Designing a minibinder against a bacterial DUF616 domain-containing protein

The site on this bacterial DUF616 domain-containing protein poses a mixed chemical problem. Its largely helical surface sets aliphatic and aromatic side chains among glycines, with arginines nearby, so a binder must cover uneven nonpolar ground while accommodating charge. All structures and binding outcomes described here come from computational prediction, and none is measured.

Target sequence: MDKIAIYTCIVGGYDELQQPAVVADGFDFICFVGQGEMTQGRIGVWDVRELPVDFGSPTYDARWAKTHPHELLPDYAASVWIDGNIALLDGSLYEAVRAKMASDVQYSGVPHPDRDCTYAEARKCFDMRYLTLGGLLGVWLYLWICGLPRHAGLMESNLVFRRHPDPAVTAFCERWWRLIMNLSRRDQLSLMLCLRRCGLRWDDRLLDGLNTRNHPGFKYLLHK

Starting binder, 92 residues: DDDDDDDDDDRFRKARKDERLRMLRFFLRILKEFRGDLDDDEDGIFDYGISQVFSIVINALKYDDDDNPFLKALKSYRDKVDDDDDDDDDDD

Predicted starting complex, target first:
Amino acid sequence: MDKIAIYTCIVGGYDELQQPAVVADGFDFICFVGQGEMTQGRIGVWDVRELPVDFGSPTYDARWAKTHPHELLPDYAASVWIDGNIALLDGSLYEAVRAKMASDVQYSGVPHPDRDCTYAEARKCFDMRYLTLGGLLGVWLYLWICGLPRHAGLMESNLVFRRHPDPAVTAFCERWWRLIMNLSRRDQLSLMLCLRRCGLRWDDRLLDGLNTRNHPGFKYLLHK
Amino acid sequence: DDDDDDDDDDRFRKARKDERLRMLRFFLRILKEFRGDLDDDEDGIFDYGISQVFSIVINALKYDDDDNPFLKALKSYRDKVDDDDDDDDDDD
Repeated sequence: MDKIAIYTCIVGGYDELQQPAVVADGFDFICFVGQGEMTQGRIGVWDVRELPVDFGSPTYDARWAKTHPHELLPDYAASVWIDGNIALLDGSLYEAVRAKMASDVQYSGVPHPDRDCTYAEARKCFDMRYLTLGGLLGVWLYLWICGLPRHAGLMESNLVFRRHPDPAVTAFCERWWRLIMNLSRRDQLSLMLCLRRCGLRWDDRLLDGLNTRNHPGFKYLLHK
Repeated sequence: DDDDDDDDDDRFRKARKDERLRMLRFFLRILKEFRGDLDDDEDGIFDYGISQVFSIVINALKYDDDDNPFLKALKSYRDKVDDDDDDDDDDD
């Protein structure tokens, strides 16, 4: 039986680590923390490990963790990134992941609940003060230069299945990280472009068209 | 006919890229002409604003694709703007 890692990252100690209501055979839970922040090796079901990097920024440390399961979890056949504000209420995720493992899908996520367009998402980030005007215009120009269509679909990045080892998945993750570093730390703004450019078999059907906000097996907790 | 499906997709994609590049080069020429009409107070603010946007895109393009014609076009605009106060002669 292939082992699968469900993982997250908490740097700076501000997020409360959620415990799943049930566990399943073949799934390990791994929480990465910042260097020097580990106080115990296990918290509930979570195996706690220190990150091998320190960018001096909780945001970039967490984004690096999200984009580097191939370095963090080399002994697993797949990884599932989950944002720390999402709680598993039942076994739905394990069934969904097993279905993806039985397919040829290399990346699976969930559709964005409100938008289908990366350009519109960038504008929303600007409206919410997550981007400066220069940042918005830079992102828009870059996406346009790269030829990303409007209304080309949009995923949230808060729940992400990826298959390992897989050179195409690794190439996608490395390119995603580079754009997080050099274009915008808002990782959803580069996600669709990276998926379309890296030759992956991907879908937004991990939860059969639902997302972490409307699927009954998940509880989405608003960040404070 | 059937042998053109994959080639047609590549050709169509290249044509759209070439069109975007021509549009960018045209836009950059307009920006340089507009900048040339600004007074000294305005051109400093204009250059700063353009530099903020173009630096983001240049950085992203440099790490994504080193030999990118869009990257060259953006760098060429920046270099010509930097040269105007020192040398009004035409660059090659």

In the starting model, binder helix 2 runs across target L137, G138, L141, Y142, I145 and L183. Helix 1 meets target W144, and helix 3 reaches I145. Mutations always refer to the binder, and each step is compared with the incumbent, the best design up to that point.

Step 1. With Q52S in place, the binder is predicted to underperform the incumbent by a wide margin. Q52, in helix 2, has no persistent contact with the target, yet the serine variant cannot be placed reliably. The contacts do not explain this, although serine's lower helix propensity may unsettle the neighboring interface residues. Q52 stays.

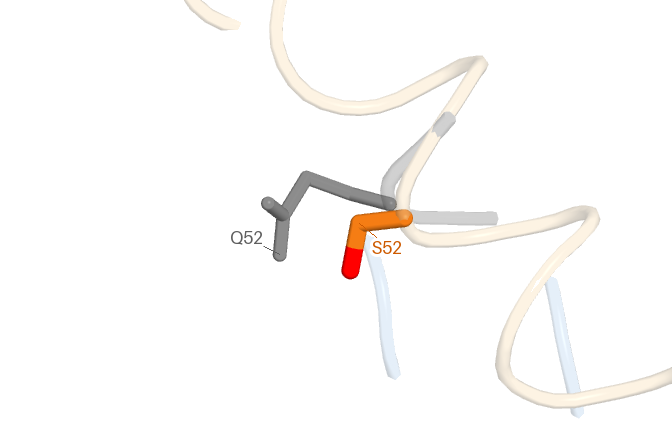
Q52S, with the old side chain in gray and the new in orange; target residues, blue in these close-ups, are too distant to be drawn here. The close-ups each come from a single predicted structure, whose polar contacts are dashed; the text goes by what most predictions agree on, which may be fewer bonds.

Step 2. Owing to L61I/Y63F/L74R, the modelled complex weakens sharply, and its arrangement becomes uncertain. In helix 2, binder L61 rests against target Y142 and I145, and Y63 against N182; L74 in helix 3 only grazes I145. Altered branching, a lost hydroxyl or a charge near nonpolar surface could each be responsible. The set is rejected.

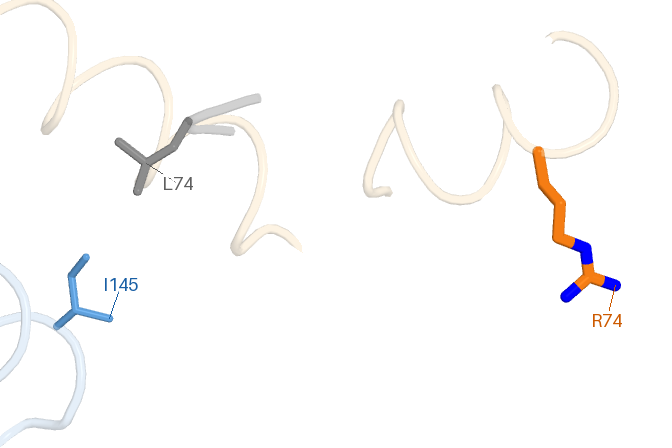
L74R near target I145, with the variant laid onto the earlier design's pose.

Step 3. The likely effect of D2G is that binding gets stronger. Position 2 lies in the binder's acidic N-terminal loop and makes no lasting target contact as either residue. Glycine removes a negative charge and frees the backbone, but no direct interaction accounts for the gain. This variant becomes the incumbent.

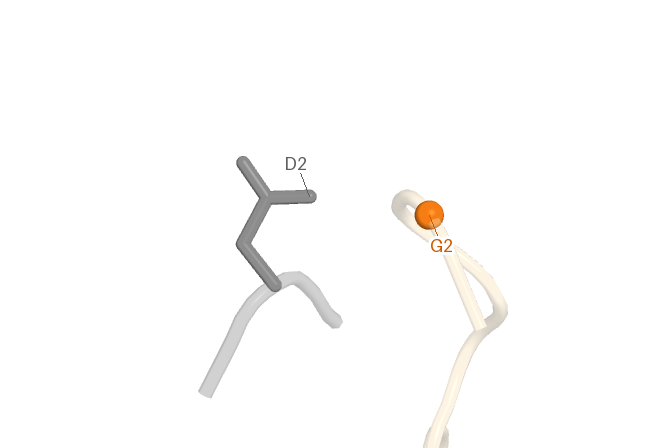
D2G, with the old binder laid onto the new pose and no target residue close enough to draw.

Step 4. For I56R/D64S/L74K, predicted affinity for the target worsens greatly, and no dependable binding mode emerges. Binder I56 in helix 2 covers target G138 and L183, D64 forms salt bridges with R175 and R197, and L74 brushes I145. The mutations remove an acid and add positive charge to a binder that faces arginines, a plausible mismatch, though their effects cannot be separated. None is kept.

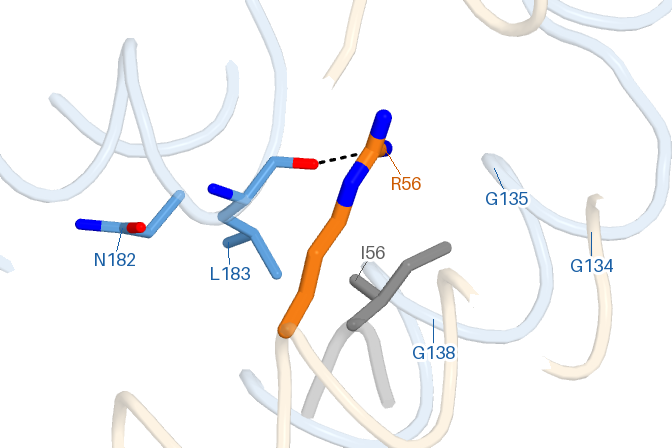
I56R beside target G134, G135, G138, N182 and L183.

Step 5. With K17Q/D39S/D66E in place, the binder is expected to outbind the incumbent. Position 17 is in helix 1, while 39 and 66 are in loops, and none engages the target consistently before or after. Any benefit is presumably indirect and cannot be assigned to one mutation. All three are carried forward alongside D2G.

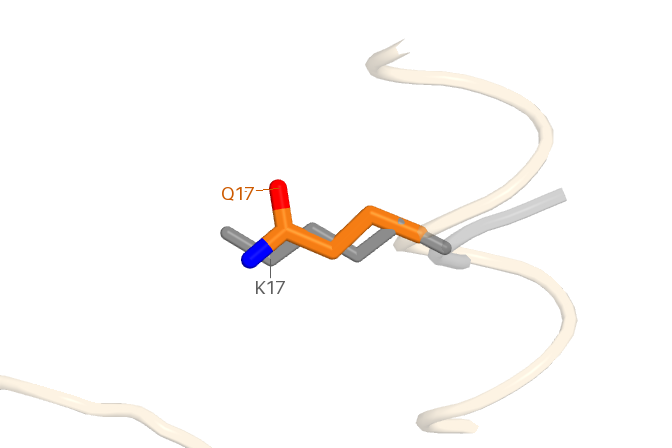
K17Q, with no target residue near enough to be shown.

Step 6. Owing to G36D/L61I/F70Q, the predicted complex weakens severely and loses its defined geometry. Binder G36 in helix 1 is away from the interface, but L61 and, from helix 3, F70 both lean on target I145. Reshaping one and making the other polar may leave that hydrophobic side chain poorly covered. The incumbent stands.

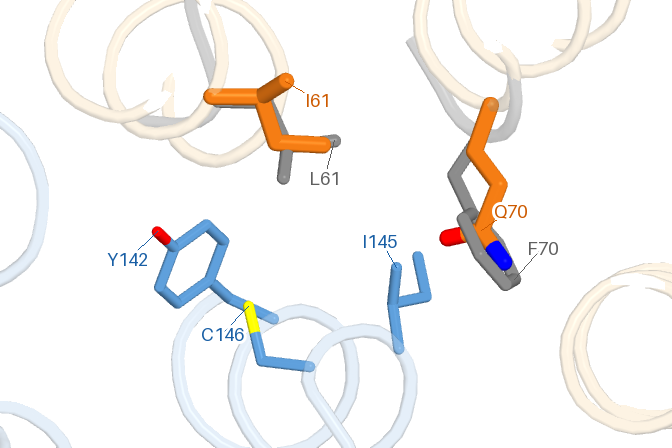
L61I and F70Q with target Y142, I145 and C146.

Step 7. The likely effect of I56V/L61Q/L74F is that binding gets much weaker, with no trustworthy placement of the binder. Valine shortens the side chain over target G138, glutamine puts an amide where leucine meets Y142 and I145, and phenylalanine adds bulk at the margin of I145. Burying the amide could be costly, but this step does not isolate it. The set is discarded.

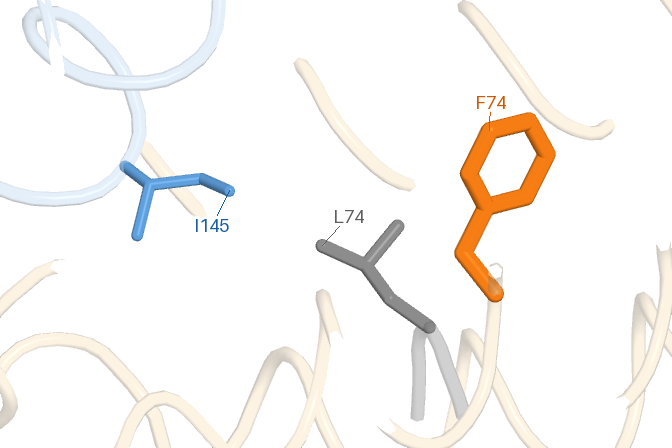
L74F near target I145, with the variant superposed on the earlier design's pose.

Step 8. For V53S/L61I/F70M, computed affinity falls steeply, and the binder's position is unresolved. Binder V53 in helix 2 lies against target L137, a nonpolar partner ill suited to serine. The other mutations preserve hydrophobicity but change the shapes presented to Y142 and I145. L61I has now appeared in three unfavorable sets, always with other changes, so its own cost is unknown. Nothing is retained.

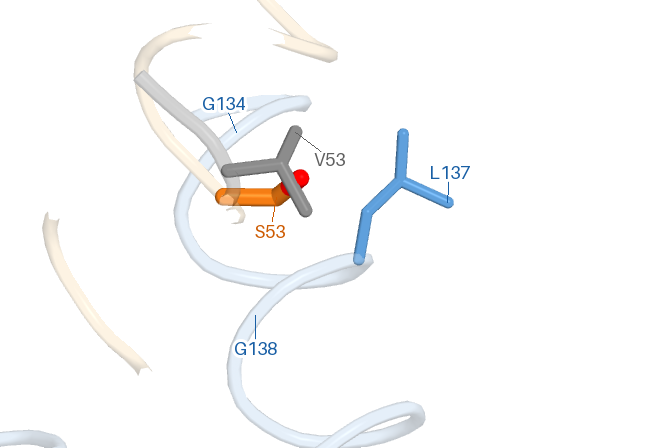
V53S with target G134, L137 and G138.

Step 9. With I56V in place, the binder appears to roughly match the incumbent in the prediction. Valine sits against target G138 just as isoleucine does, suggesting that the extra carbon adds little over this glycine. The loss in step 7 therefore more probably stems from L61Q, L74F or the combination. With no clear gain, I56 stays.

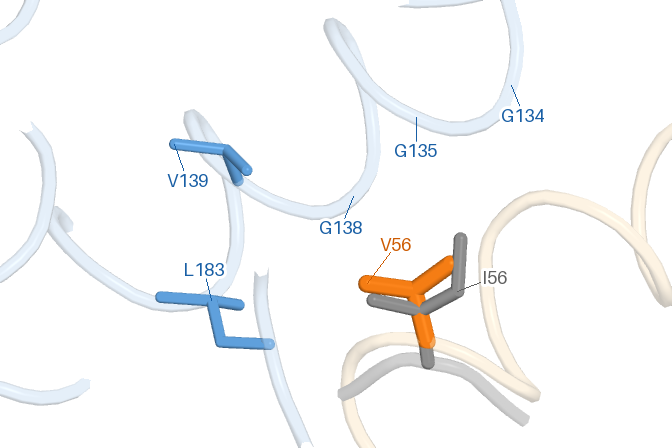
I56V among target G134, G135, G138, V139 and L183.

Step 10. Owing to R20K/L61A/Y63L, the modelled complex weakens drastically, leaving no credible arrangement. Binder R20 in helix 1 lies along target W144 and hydrogen-bonds to the backbone of W144 and I145. Lysine keeps the charge but lacks the flat guanidinium group and its multiple donors. Alanine offers less surface to Y142 and I145, and leucine replaces the ring that now meets R178 and N182. Any of these could contribute, and all are dropped.

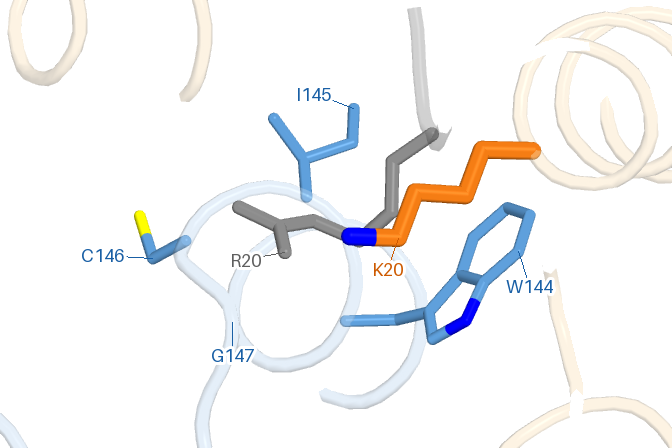
R20K with target W144, I145, C146 and G147.

Step 11. The likely effect of F54L is that binding gets weaker. Binder F54 in helix 2 presses against target L141, whereas leucine makes only marginal contact. Both are hydrophobic, so the difference probably lies in the reach and breadth of the phenyl ring. F54 is retained.

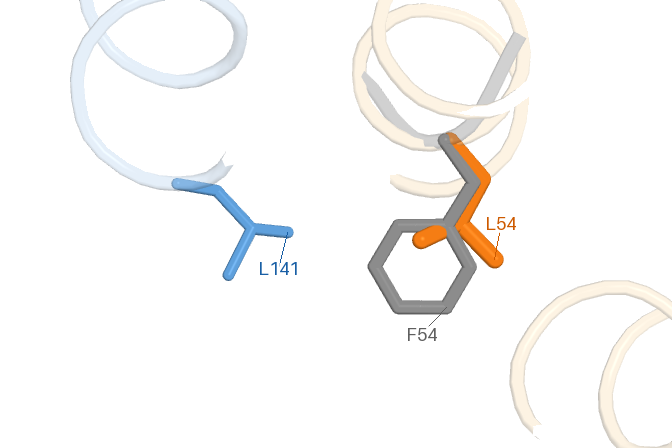
F54L next to target L141.

Step 12. For R20M/V57S/L61F, predicted affinity worsens greatly, and the model finds no reliable fit. Methionine cannot reproduce the hydrogen bonds from binder R20 to the target backbone. Serine puts a hydroxyl where V57, in helix 2, nestles among target G138, L141 and Y142, and phenylalanine may crowd Y142 and I145. These possibilities remain entangled, and the incumbent is unchanged.

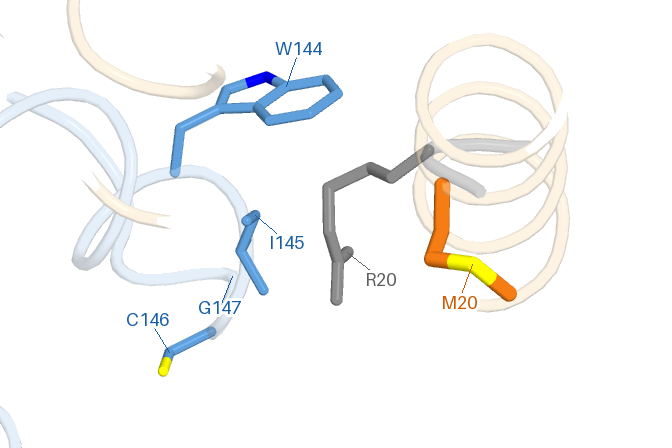
R20M with target W144, I145, C146 and G147, the variant laid onto the earlier design's pose.

Step 13. With Q17M in place, the binder is predicted to perform about as well as the incumbent. Neither side chain holds a contact with the target, consistent with a helix 1 position that accepts polar and nonpolar neutral residues alike. Q17 stays.

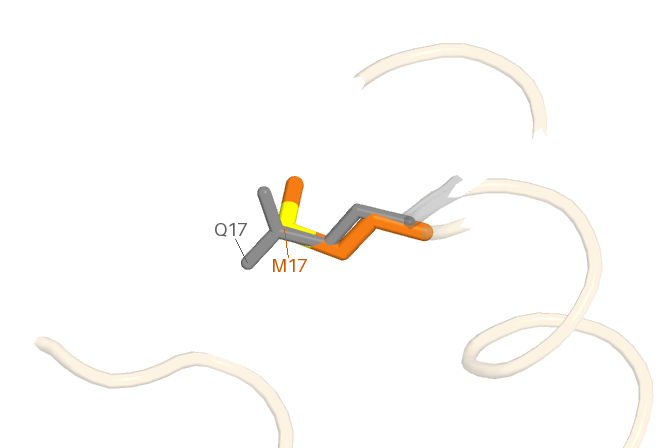
Q17M, with no target residue within drawing range.

Step 14. Owing to F54H, the computed complex weakens profoundly, and the binder has no well-defined position. Histidine keeps an aromatic ring in place of the one facing target L141, but it is smaller and polar. Since leucine costs less in step 11, the position seems to need hydrophobicity first and size second. The mutation is rejected.

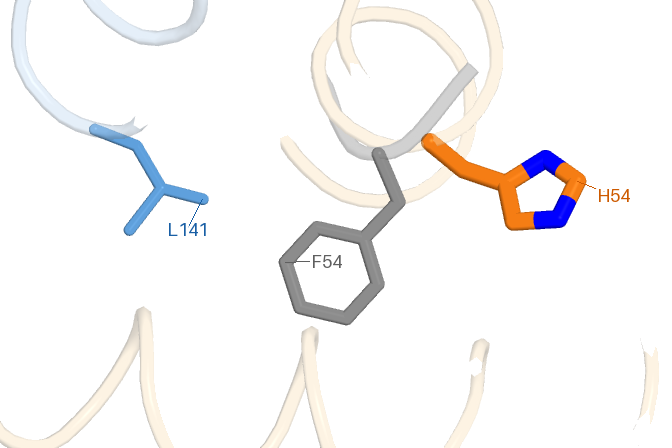
F54H next to target L141.

Step 15. The likely effect of V53A is that binding gets much weaker. Alanine still touches target L137 and also meets G134, but the binder shifts. Binder Q52 gains contact with G134, I56 with L183, and A60 with N182, while I56 leaves G138, L61 leaves I145, and Y63 leaves R178. Valine may act as a spacer that keeps helix 2 seated, which would also make V53S a suspect in step 8. V53 stays.

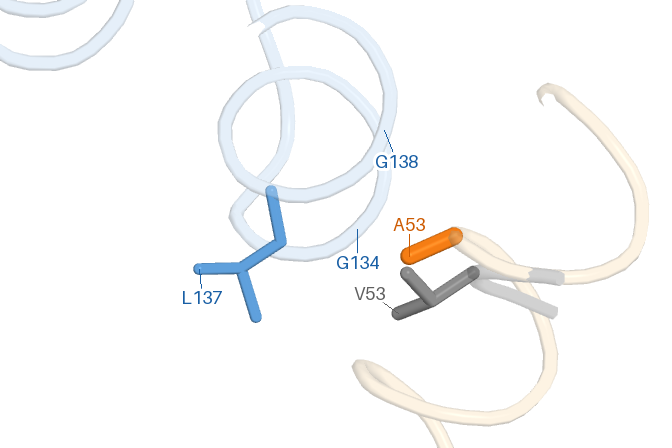
V53A with target G134, L137 and G138.

The best design overall is the incumbent from step 5, which carries D2G/K17Q/D39S/D66E. It is predicted to bind better than the start, through a confidently modelled interface, although none of its mutated residues contacts the target steadily.

Final binder: DGDDDDDDDDRFRKARQDERLRMLRFFLRILKEFRGDLSDDEDGIFDYGISQVFSIVINALKYDDEDNPFLKALKSYRDKVDDDDDDDDDDD

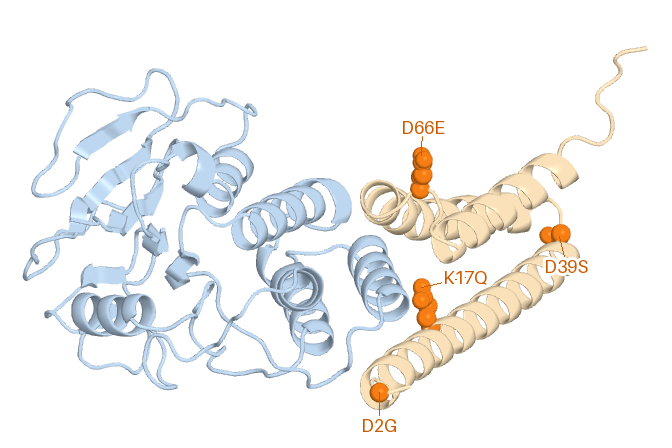
The whole final complex, with the target in pale blue, the binder in pale orange and the side chains that differ from the start as orange spheres.

The predictions favor a binder that lays a closely fitted nonpolar helix face across this target. The clearest evidence supports valine at binder position 53 against target L137 and a large hydrophobic ring at 54 against L141. Position 56 accepts isoleucine or valine over G138. Binder V57, A60, L61 and F70 cover the adjoining surface formed by target G138, L141, Y142, I145 and L183, and M23 meets W144.

Polar contacts flank this core: binder R20 bonds to the backbone of target W144 and I145, D64 pairs with R197 and hydrogen-bonds to Y142, and Y63 lies against R178 and N182. The predictions favor keeping these residues, along with V57, L61 and F70, though each is changed only in combination; M23 and A60 are untested. They disfavor smaller or polar side chains at 53 and 54, serine at 52, and the tested sets that alter several contacts at once. The predicted gains come from positions off the interface, for reasons the contacts leave open.